# Reading a minibinder interface on methylmalonyl-CoA epimerase

The target is a methylmalonyl-CoA epimerase from Chloroflexota. The binder addresses a site made of helical surface, loops and a little strand.

Target sequence: MIKKVHHVAIVVKNLDEALELYDNLFGTKPSKIETIQQQGVKAALLPMAEGGEIELLEPIDPQSSIAKFLESRGEGIHHICFEVENVDQELCTLADKGAQLIDKQGRLGLTGKVGFIHPKSTKGVLIELAQKV

Starting minibinder, 72 residues: GESRMEREIREAVAALMRGSTTAKRELLRKARSRRGLRELLRDAERLADAEPDVDAWFAYDGVIRAARRRLR

Computed backbone of the complex, before any changes:
Amino acid sequence: MIKKVHHVAIVVKNLDEALELYDNLFGTKPSKIETIQQQGVKAALLPMAEGGEIELLEPIDPQSSIAKFLESRGEGIHHICFEVENVDQELCTLADKGAQLIDKQGRLGLTGKVGFIHPKSTKGVLIELAQKV
Amino acid sequence: GESRMEREIREAVAALMRGSTTAKRELLRKARSRRGLRELLRDAERLADAEPDVDAWFAYDGVIRAARRRLR
């Protein structure tokens, strides 16, 4: 069962410009800005008042997955992450329902155990499931 | 059997995966007519439906979206 939306990741061309835009329109400010070399991105985390966050991603490595997304799809939502109690159990349930999985079982991610669902099964939205460890 | 159109789509997606900034535009230019755009769209949708790799899927989807915009 989905407990909540953990985050929505949005790819942008220029992080500083996007941060200024979100501040101007919504008054949201980043709680953290960091460079994640392994993913080739600069990321800003925008917390929501009632929980959940927006994750703005700017590619810094032209060979990264995020850079390829930007070139092919443009700016926009890359994925939505749902927090679940047990990623392996949820992936198993989704496979039984006929969903196409990117990850057949959970793997260690930066924020806990994670697994991805192929966007063809979810109306073109890349879905990440995450479990706190 | 892969058709010439399917090969051209796969090659454009491979170039996009390598970081090309022109491959999508060049592919769409080769589909010069509305009939060619409809064939491109149909073949790209079929290839995307069979594609397990997420980065490649997004590249196919980008081609699909661009073809749809030109057909409107």

One side of the target site is a helical stretch bearing S65, K68, F69, E71, S72 and R73, with Q63 in a nearby loop. The other includes I102, H118, P119, K120, G124 and L126. All structures and binding effects described here are calculated, and none has been measured. Each mutant is built from the best design so far, the incumbent, and compared with it.

## The target helix and the H118 patch

The first mutant changes L to I at position 16, in binder helix 1, where the leucine grazes target E71. Predicted binding is unchanged, and leucine stays. The isoleucine brushes target S72 instead, so the swap apparently trades one marginal contact for another.

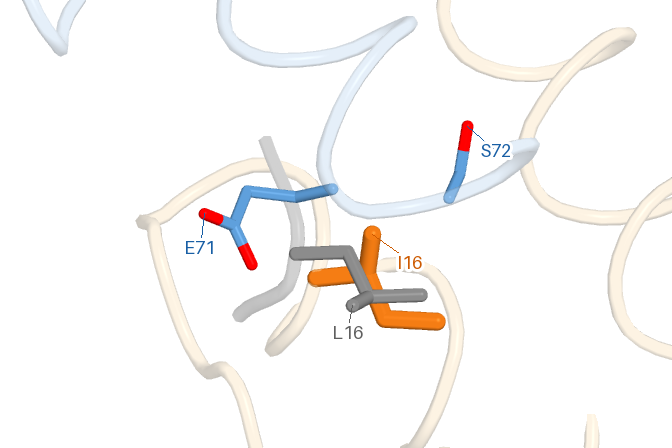
L to I at position 16 near target E71 and S72, with the old side chain gray, the new one orange and target residues blue. Throughout, dashed lines are the polar contacts of just the one model drawn; the text counts only contacts that most of the models share.

Next comes W to L at position 57. This tryptophan, in binder helix 4, lies against target H118, P119 and G124. The substitution is predicted to impair binding severely and is dropped. The mutant has no reliable bound pose. A broad indole can cover a surface formed by histidine, proline and glycine, and leucine is probably too small to do the same.

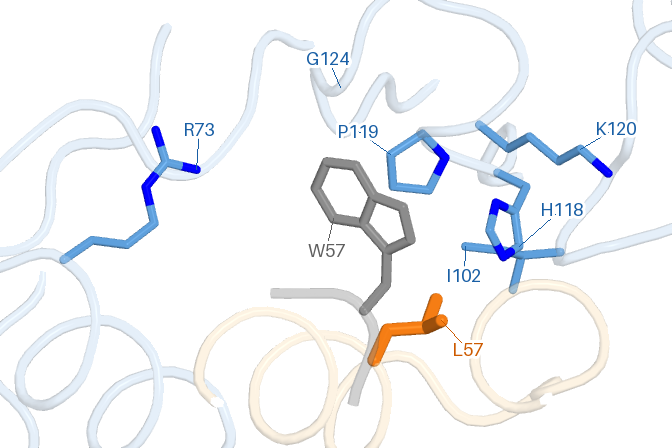
W to L at position 57, with target H118, P119, K120 and G124 among the residues drawn.

One mutant combines R to Y at position 18 with E to M at position 51. In helix 1, binder R18 skims target Q63, while E51, in a loop, hydrogen bonds through its backbone to target H118. The modelled interaction gets weaker, so neither is kept.

Y18 finds no steady partner, M51 retains the backbone bond, and binder K24 loses its hydrogen bond to the backbone of target S72. New contacts, including a backbone bond from binder P52 to target H118, evidently do not compensate. Either substitution could be responsible.

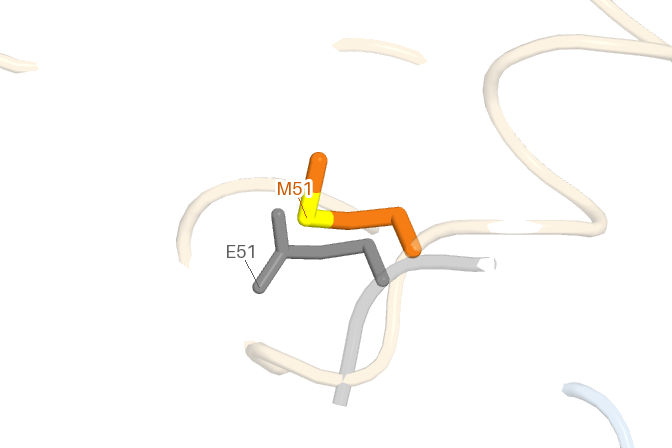
E to M at position 51, with no target residue near enough to draw.

In helix 4, D to Y at position 55 replaces an aspartate that both touches and hydrogen bonds to target S65. Predicted binding is sharply reduced, and aspartate remains. No dependable pose emerges. A large, uncharged ring likely fits poorly where a short carboxylate meets the serine.

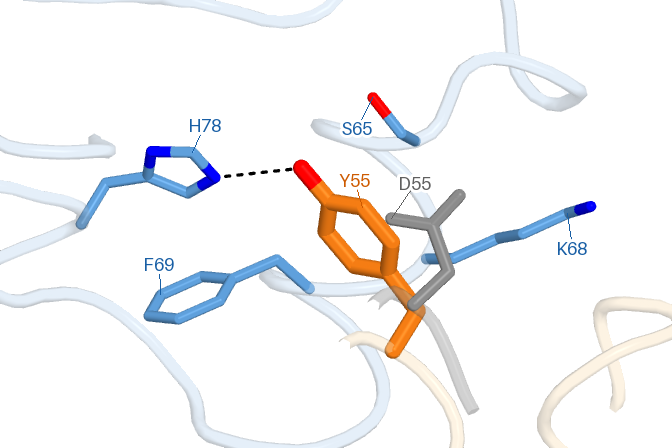
D to Y at position 55, beside target S65, K68, F69 and H78.

## The edges at target K120, H118, K68 and S72

D to T at position 49 is paired with A to Q at position 59. Binder D49, in helix 3, makes a backbone hydrogen bond and a salt bridge with target K120, and A59, in helix 4, just reaches target S72. The pair is predicted to be strongly deleterious and is discarded. The binder cannot be placed with confidence. Lost charge, a β-branched residue in a helix, or crowding near the serine could each contribute.

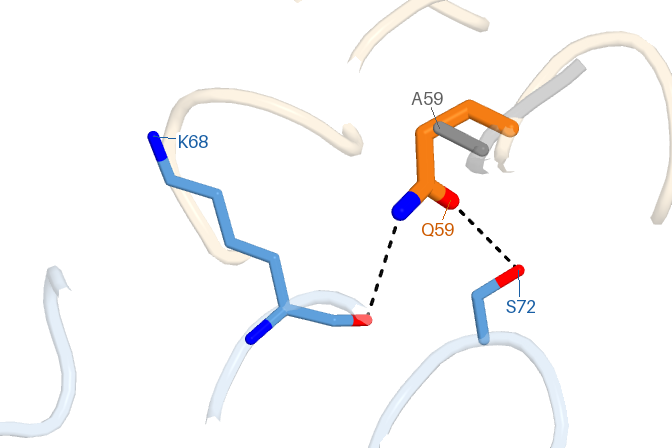
A to Q at position 59, with target K68 and S72.

E to D at position 51 shortens the loop residue whose backbone bonds to target H118. This is predicted to impair binding, so glutamate is retained. D51 only grazes the histidine. Binder K24 again loses its bond to target S72, and V54 slips off target L126, although it gains P119 and binder D55 gains a salt bridge with target K68. Since the charge is preserved, the likelier cause is a change in how the loop sits.

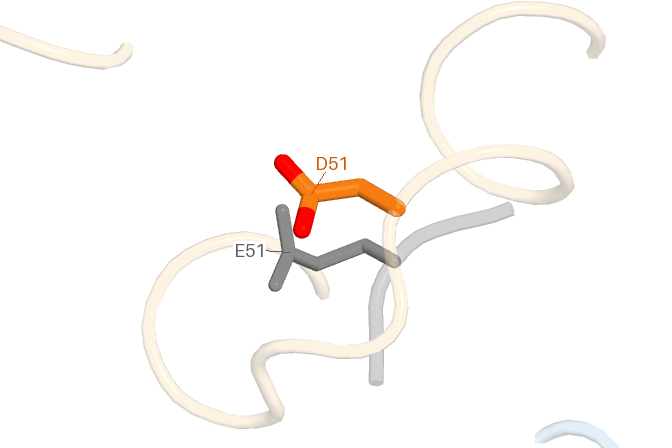
E to D at position 51, with no target residue within drawing range.

Another pairing is D to H at position 49 and A to L at position 59, replacing the salt bridge partner of target K120 and the alanine at the edge of target S72. Predicted binding is reduced, and the starting design remains the incumbent.

H49 keeps the backbone bond but not the salt bridge. L59 rests against S72, to which binder F58 gains a backbone bond. Meanwhile binder V54 and D61 stop packing against target L126 and R73, respectively. Bulk at 59 may displace helix 4, but its effect cannot be separated from that of the histidine.

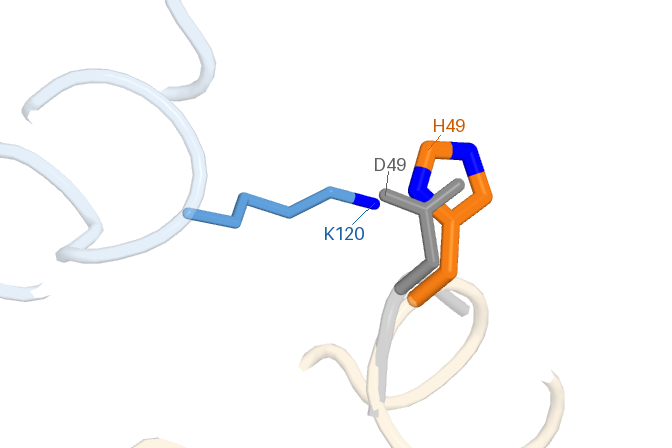
D to H at position 49, next to target K120.

M to Q at position 17 alters a helix 1 residue in light contact with target K68. The substitution is predicted to be neutral and is not adopted. Glutamine touches the lysine just as lightly, which suggests that polarity matters little here.

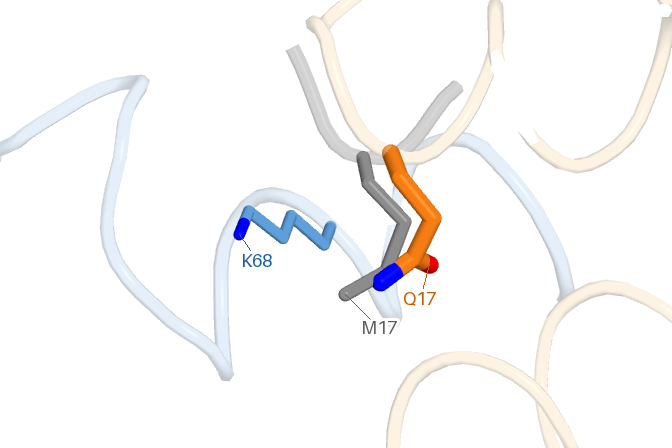
M to Q at position 17, near target K68.

A to G at position 59 removes the methyl group that skims target S72. Predicted binding is improved, and this mutant becomes the incumbent. Glycine still only brushes the serine, but binder D55 now packs against target K68 and forms a salt bridge with it, and binder P52 makes a backbone bond to target H118.

Glycine usually costs helix stability, yet here it may let helix 4 settle more snugly. That would fit the poorer predictions for both mutants with larger residues at 59. The new contacts are not a full explanation, since each has also appeared in a mutant that fared worse.

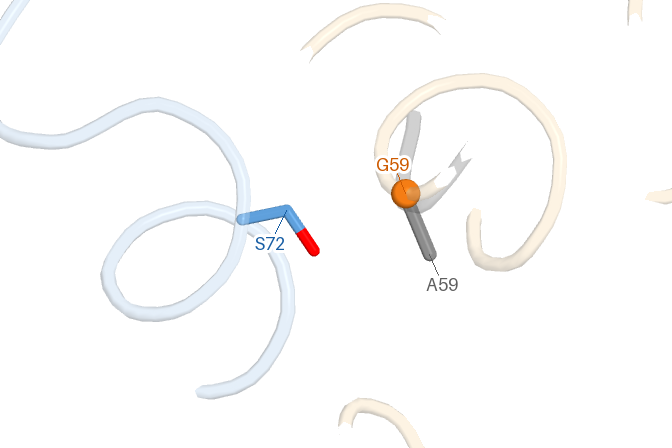
A to G at position 59, beside target S72.

## The binder's N-terminal region and the loop before helix 4

E to M at position 2 affects a loop residue with no stable target contact. The modelled interaction stays about the same, and the incumbent stands. Methionine makes no lasting contact either, so the position probably lies outside the interface.

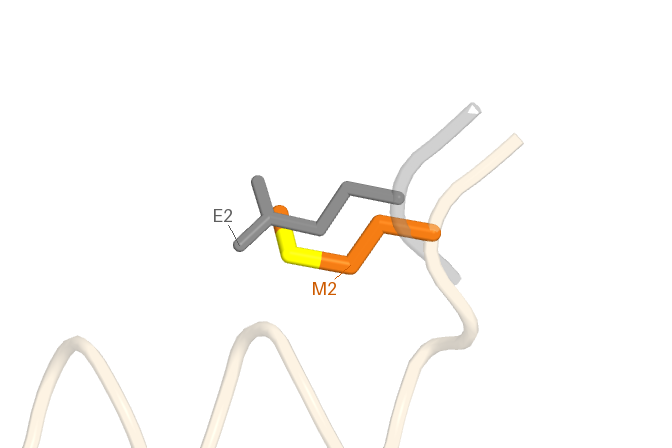
E to M at position 2, where no target residue is close enough to show.

L to I at position 16 returns, now alongside P to T at position 52. The leucine grazes target E71 and S72, and the loop proline has a backbone bond to target H118. Together they are predicted to be beneficial, and both join G59 in the incumbent.

I16 packs against E71, and T52 keeps the bond to H118. Binder R18 gains a backbone bond to target Q63, binder E51 switches its backbone bond from target H118 to K120, and binder V54 trades target L126 for P119. Removing the proline ring may free the loop to adjust. Isoleucine alone was neutral earlier, which hints at a role for threonine, but T52 is never tested by itself.

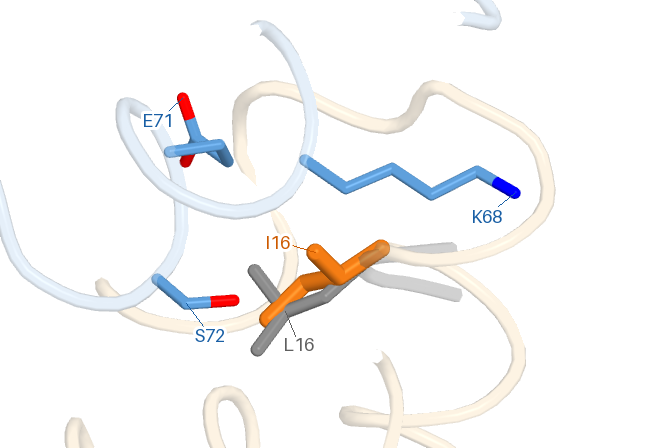
L to I at position 16, with target K68, E71 and S72.

## Contacts with target S65, K68, E71 and K120

I to L at position 16 is combined with D to N at position 55. The isoleucine lies against target E71. The aspartate packs against target S65 and K68, hydrogen bonding to the serine and pairing with the lysine's charge. The modelled interaction gets much weaker, and both substitutions are rejected.

N55 still touches both residues but makes neither polar interaction, and L16 returns to glancing contact. The backbone bonds from binder R18 and E51 also disappear. Asparagine has nearly the shape of aspartate, so losing the carboxylate is the likely main cost, consistent with the tyrosine result. The reversion at 16 may contribute too.

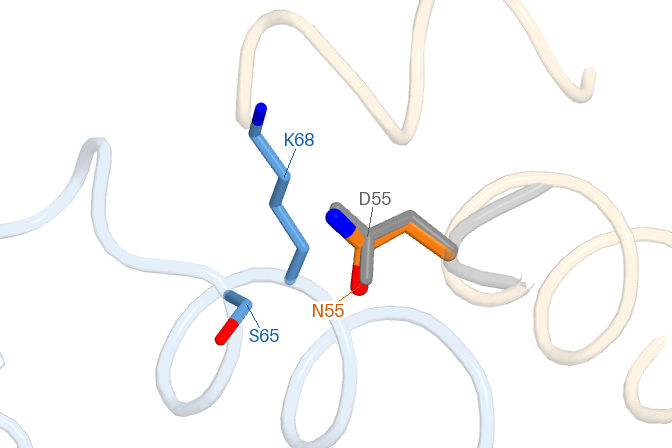
D to N at position 55, facing target S65 and K68.

The next mutant carries I to V at position 16 and D to Q at position 49. I16 rests on target E71, while D49 by now holds target K120 through its backbone alone. Predicted binding is essentially unchanged, and neither is carried forward. V16 and Q49 preserve those contacts. A smaller β-branched residue seems adequate at 16, and the backbone bond at 49 needs no charged side chain.

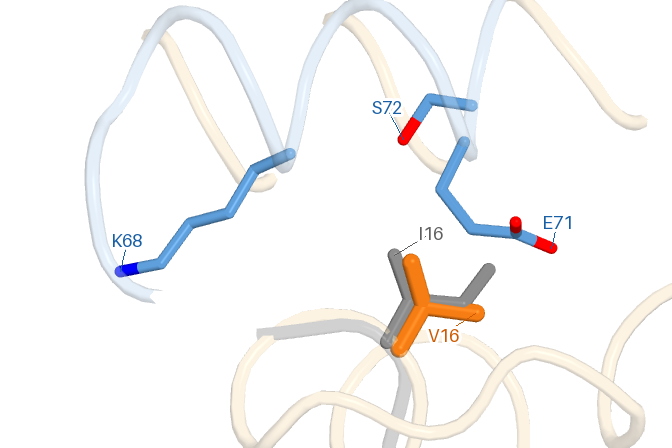
I to V at position 16, near target K68, E71 and S72.

D to E at position 49 lengthens that same backbone partner of target K120. The change is predicted to be neutral, so aspartate stays. Glutamate keeps the bond, again suggesting that the main chain does the work here.

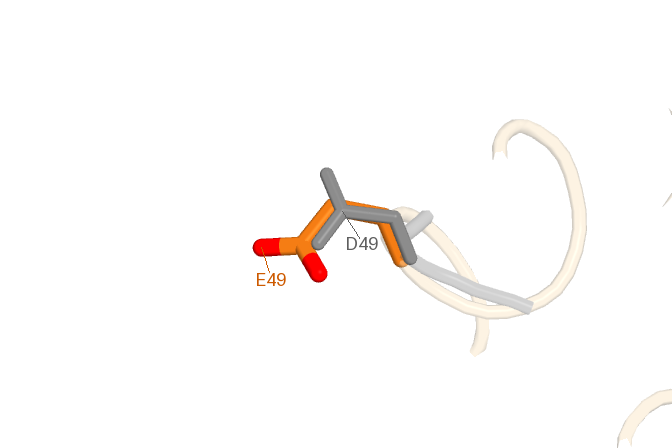
D to E at position 49, with no target residue close enough to appear.

## Positions away from the target

G to D at position 36, in helix 3, accompanies V to L at position 63, in helix 4. Neither original residue has a steady contact with the target. The pair is predicted to improve binding, and both enter the incumbent.

The new residues also lack steady contacts, and binder D61 stops packing against target R73, so the contacts do not explain the gain. Aspartate and leucine generally suit helices better than glycine and valine. The fold may therefore benefit, though neither substitution can be credited individually.

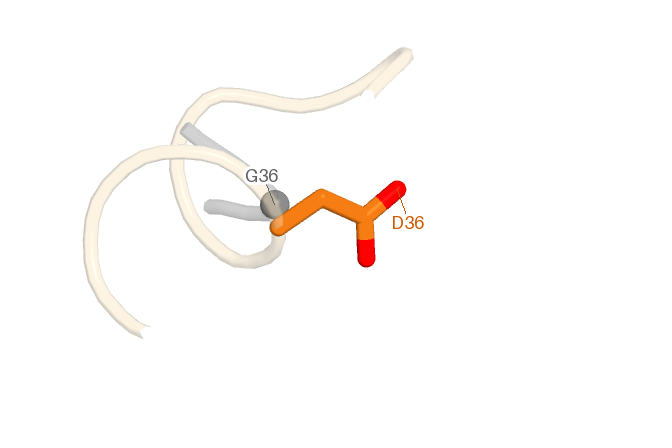
G to D at position 36, with no target residue in drawing range.

E to L at position 8 changes a helix 1 residue that has no persistent partner on the target. Predicted binding holds level, and glutamate is kept. Leucine finds no partner either, so the added hydrophobic surface presumably goes unused.

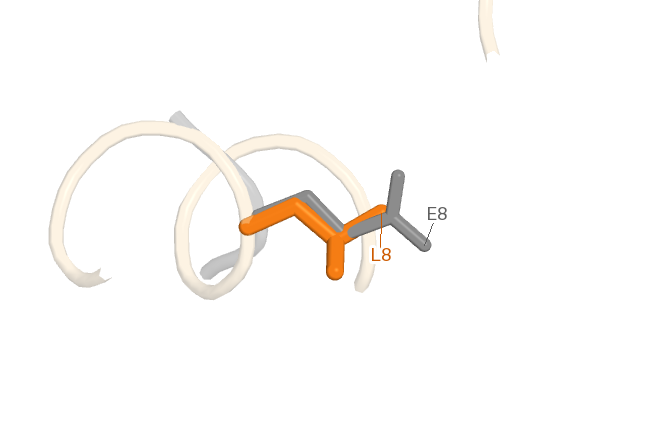
E to L at position 8, with no target residue nearby to draw.

## What this target wants from a binder

The best design overall carries I16, D36, T52, G59 and L63. Its predicted binding is greatly improved over the start, and its interface is modelled with confidence.

Final sequence: GESRMEREIREAVAAIMRGSTTAKRELLRKARSRRDLRELLRDAERLADAETDVDAWFGYDGLIRAARRRLR

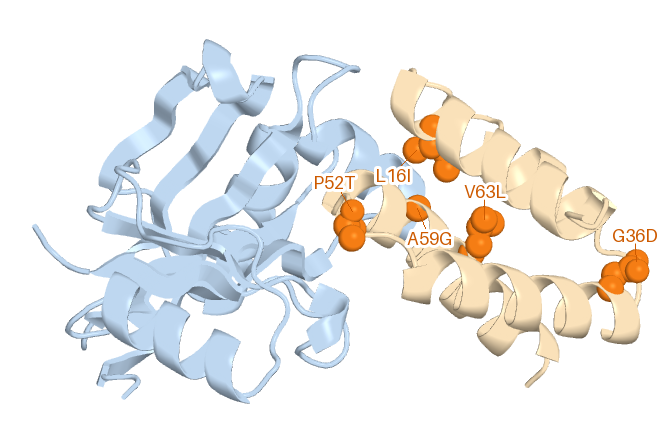
The whole final complex, with the target pale blue, the binder pale orange and the side chains that differ from the start as orange spheres.

The predictions favor an interface centered on binder helix 4. Position 57 wants a broad aromatic, here tryptophan, over target H118, P119, K120 and G124. Position 55 wants a short acid for target S65 and K68, and position 59 does best with glycine beside target S72. Binder V54 packs against target I102 and P119, F58 against target F69, R73 and P119, and D61 forms a salt bridge with target R73. These residues were never varied, so their importance is inferred from contacts alone. The same holds for binder K24, bonded to target S72, and R65, which touches target R73 despite their like charges.

Around this center, the models favor backbone hydrogen bonds from binder positions 49, 51 and 52 to target K120 and H118, and from R18 to target Q63. Position 49 accepts aspartate, glutamate or glutamine, while glutamate at 51 and threonine at 52 belong to the best loop seen. Isoleucine or valine serves at 16 against target E71, and the D36 and L63 pair is favored away from the interface. The predictions argue against shrinking W57, replacing the carboxylate at 55, shortening E51 and, less certainly, adding bulk at 59.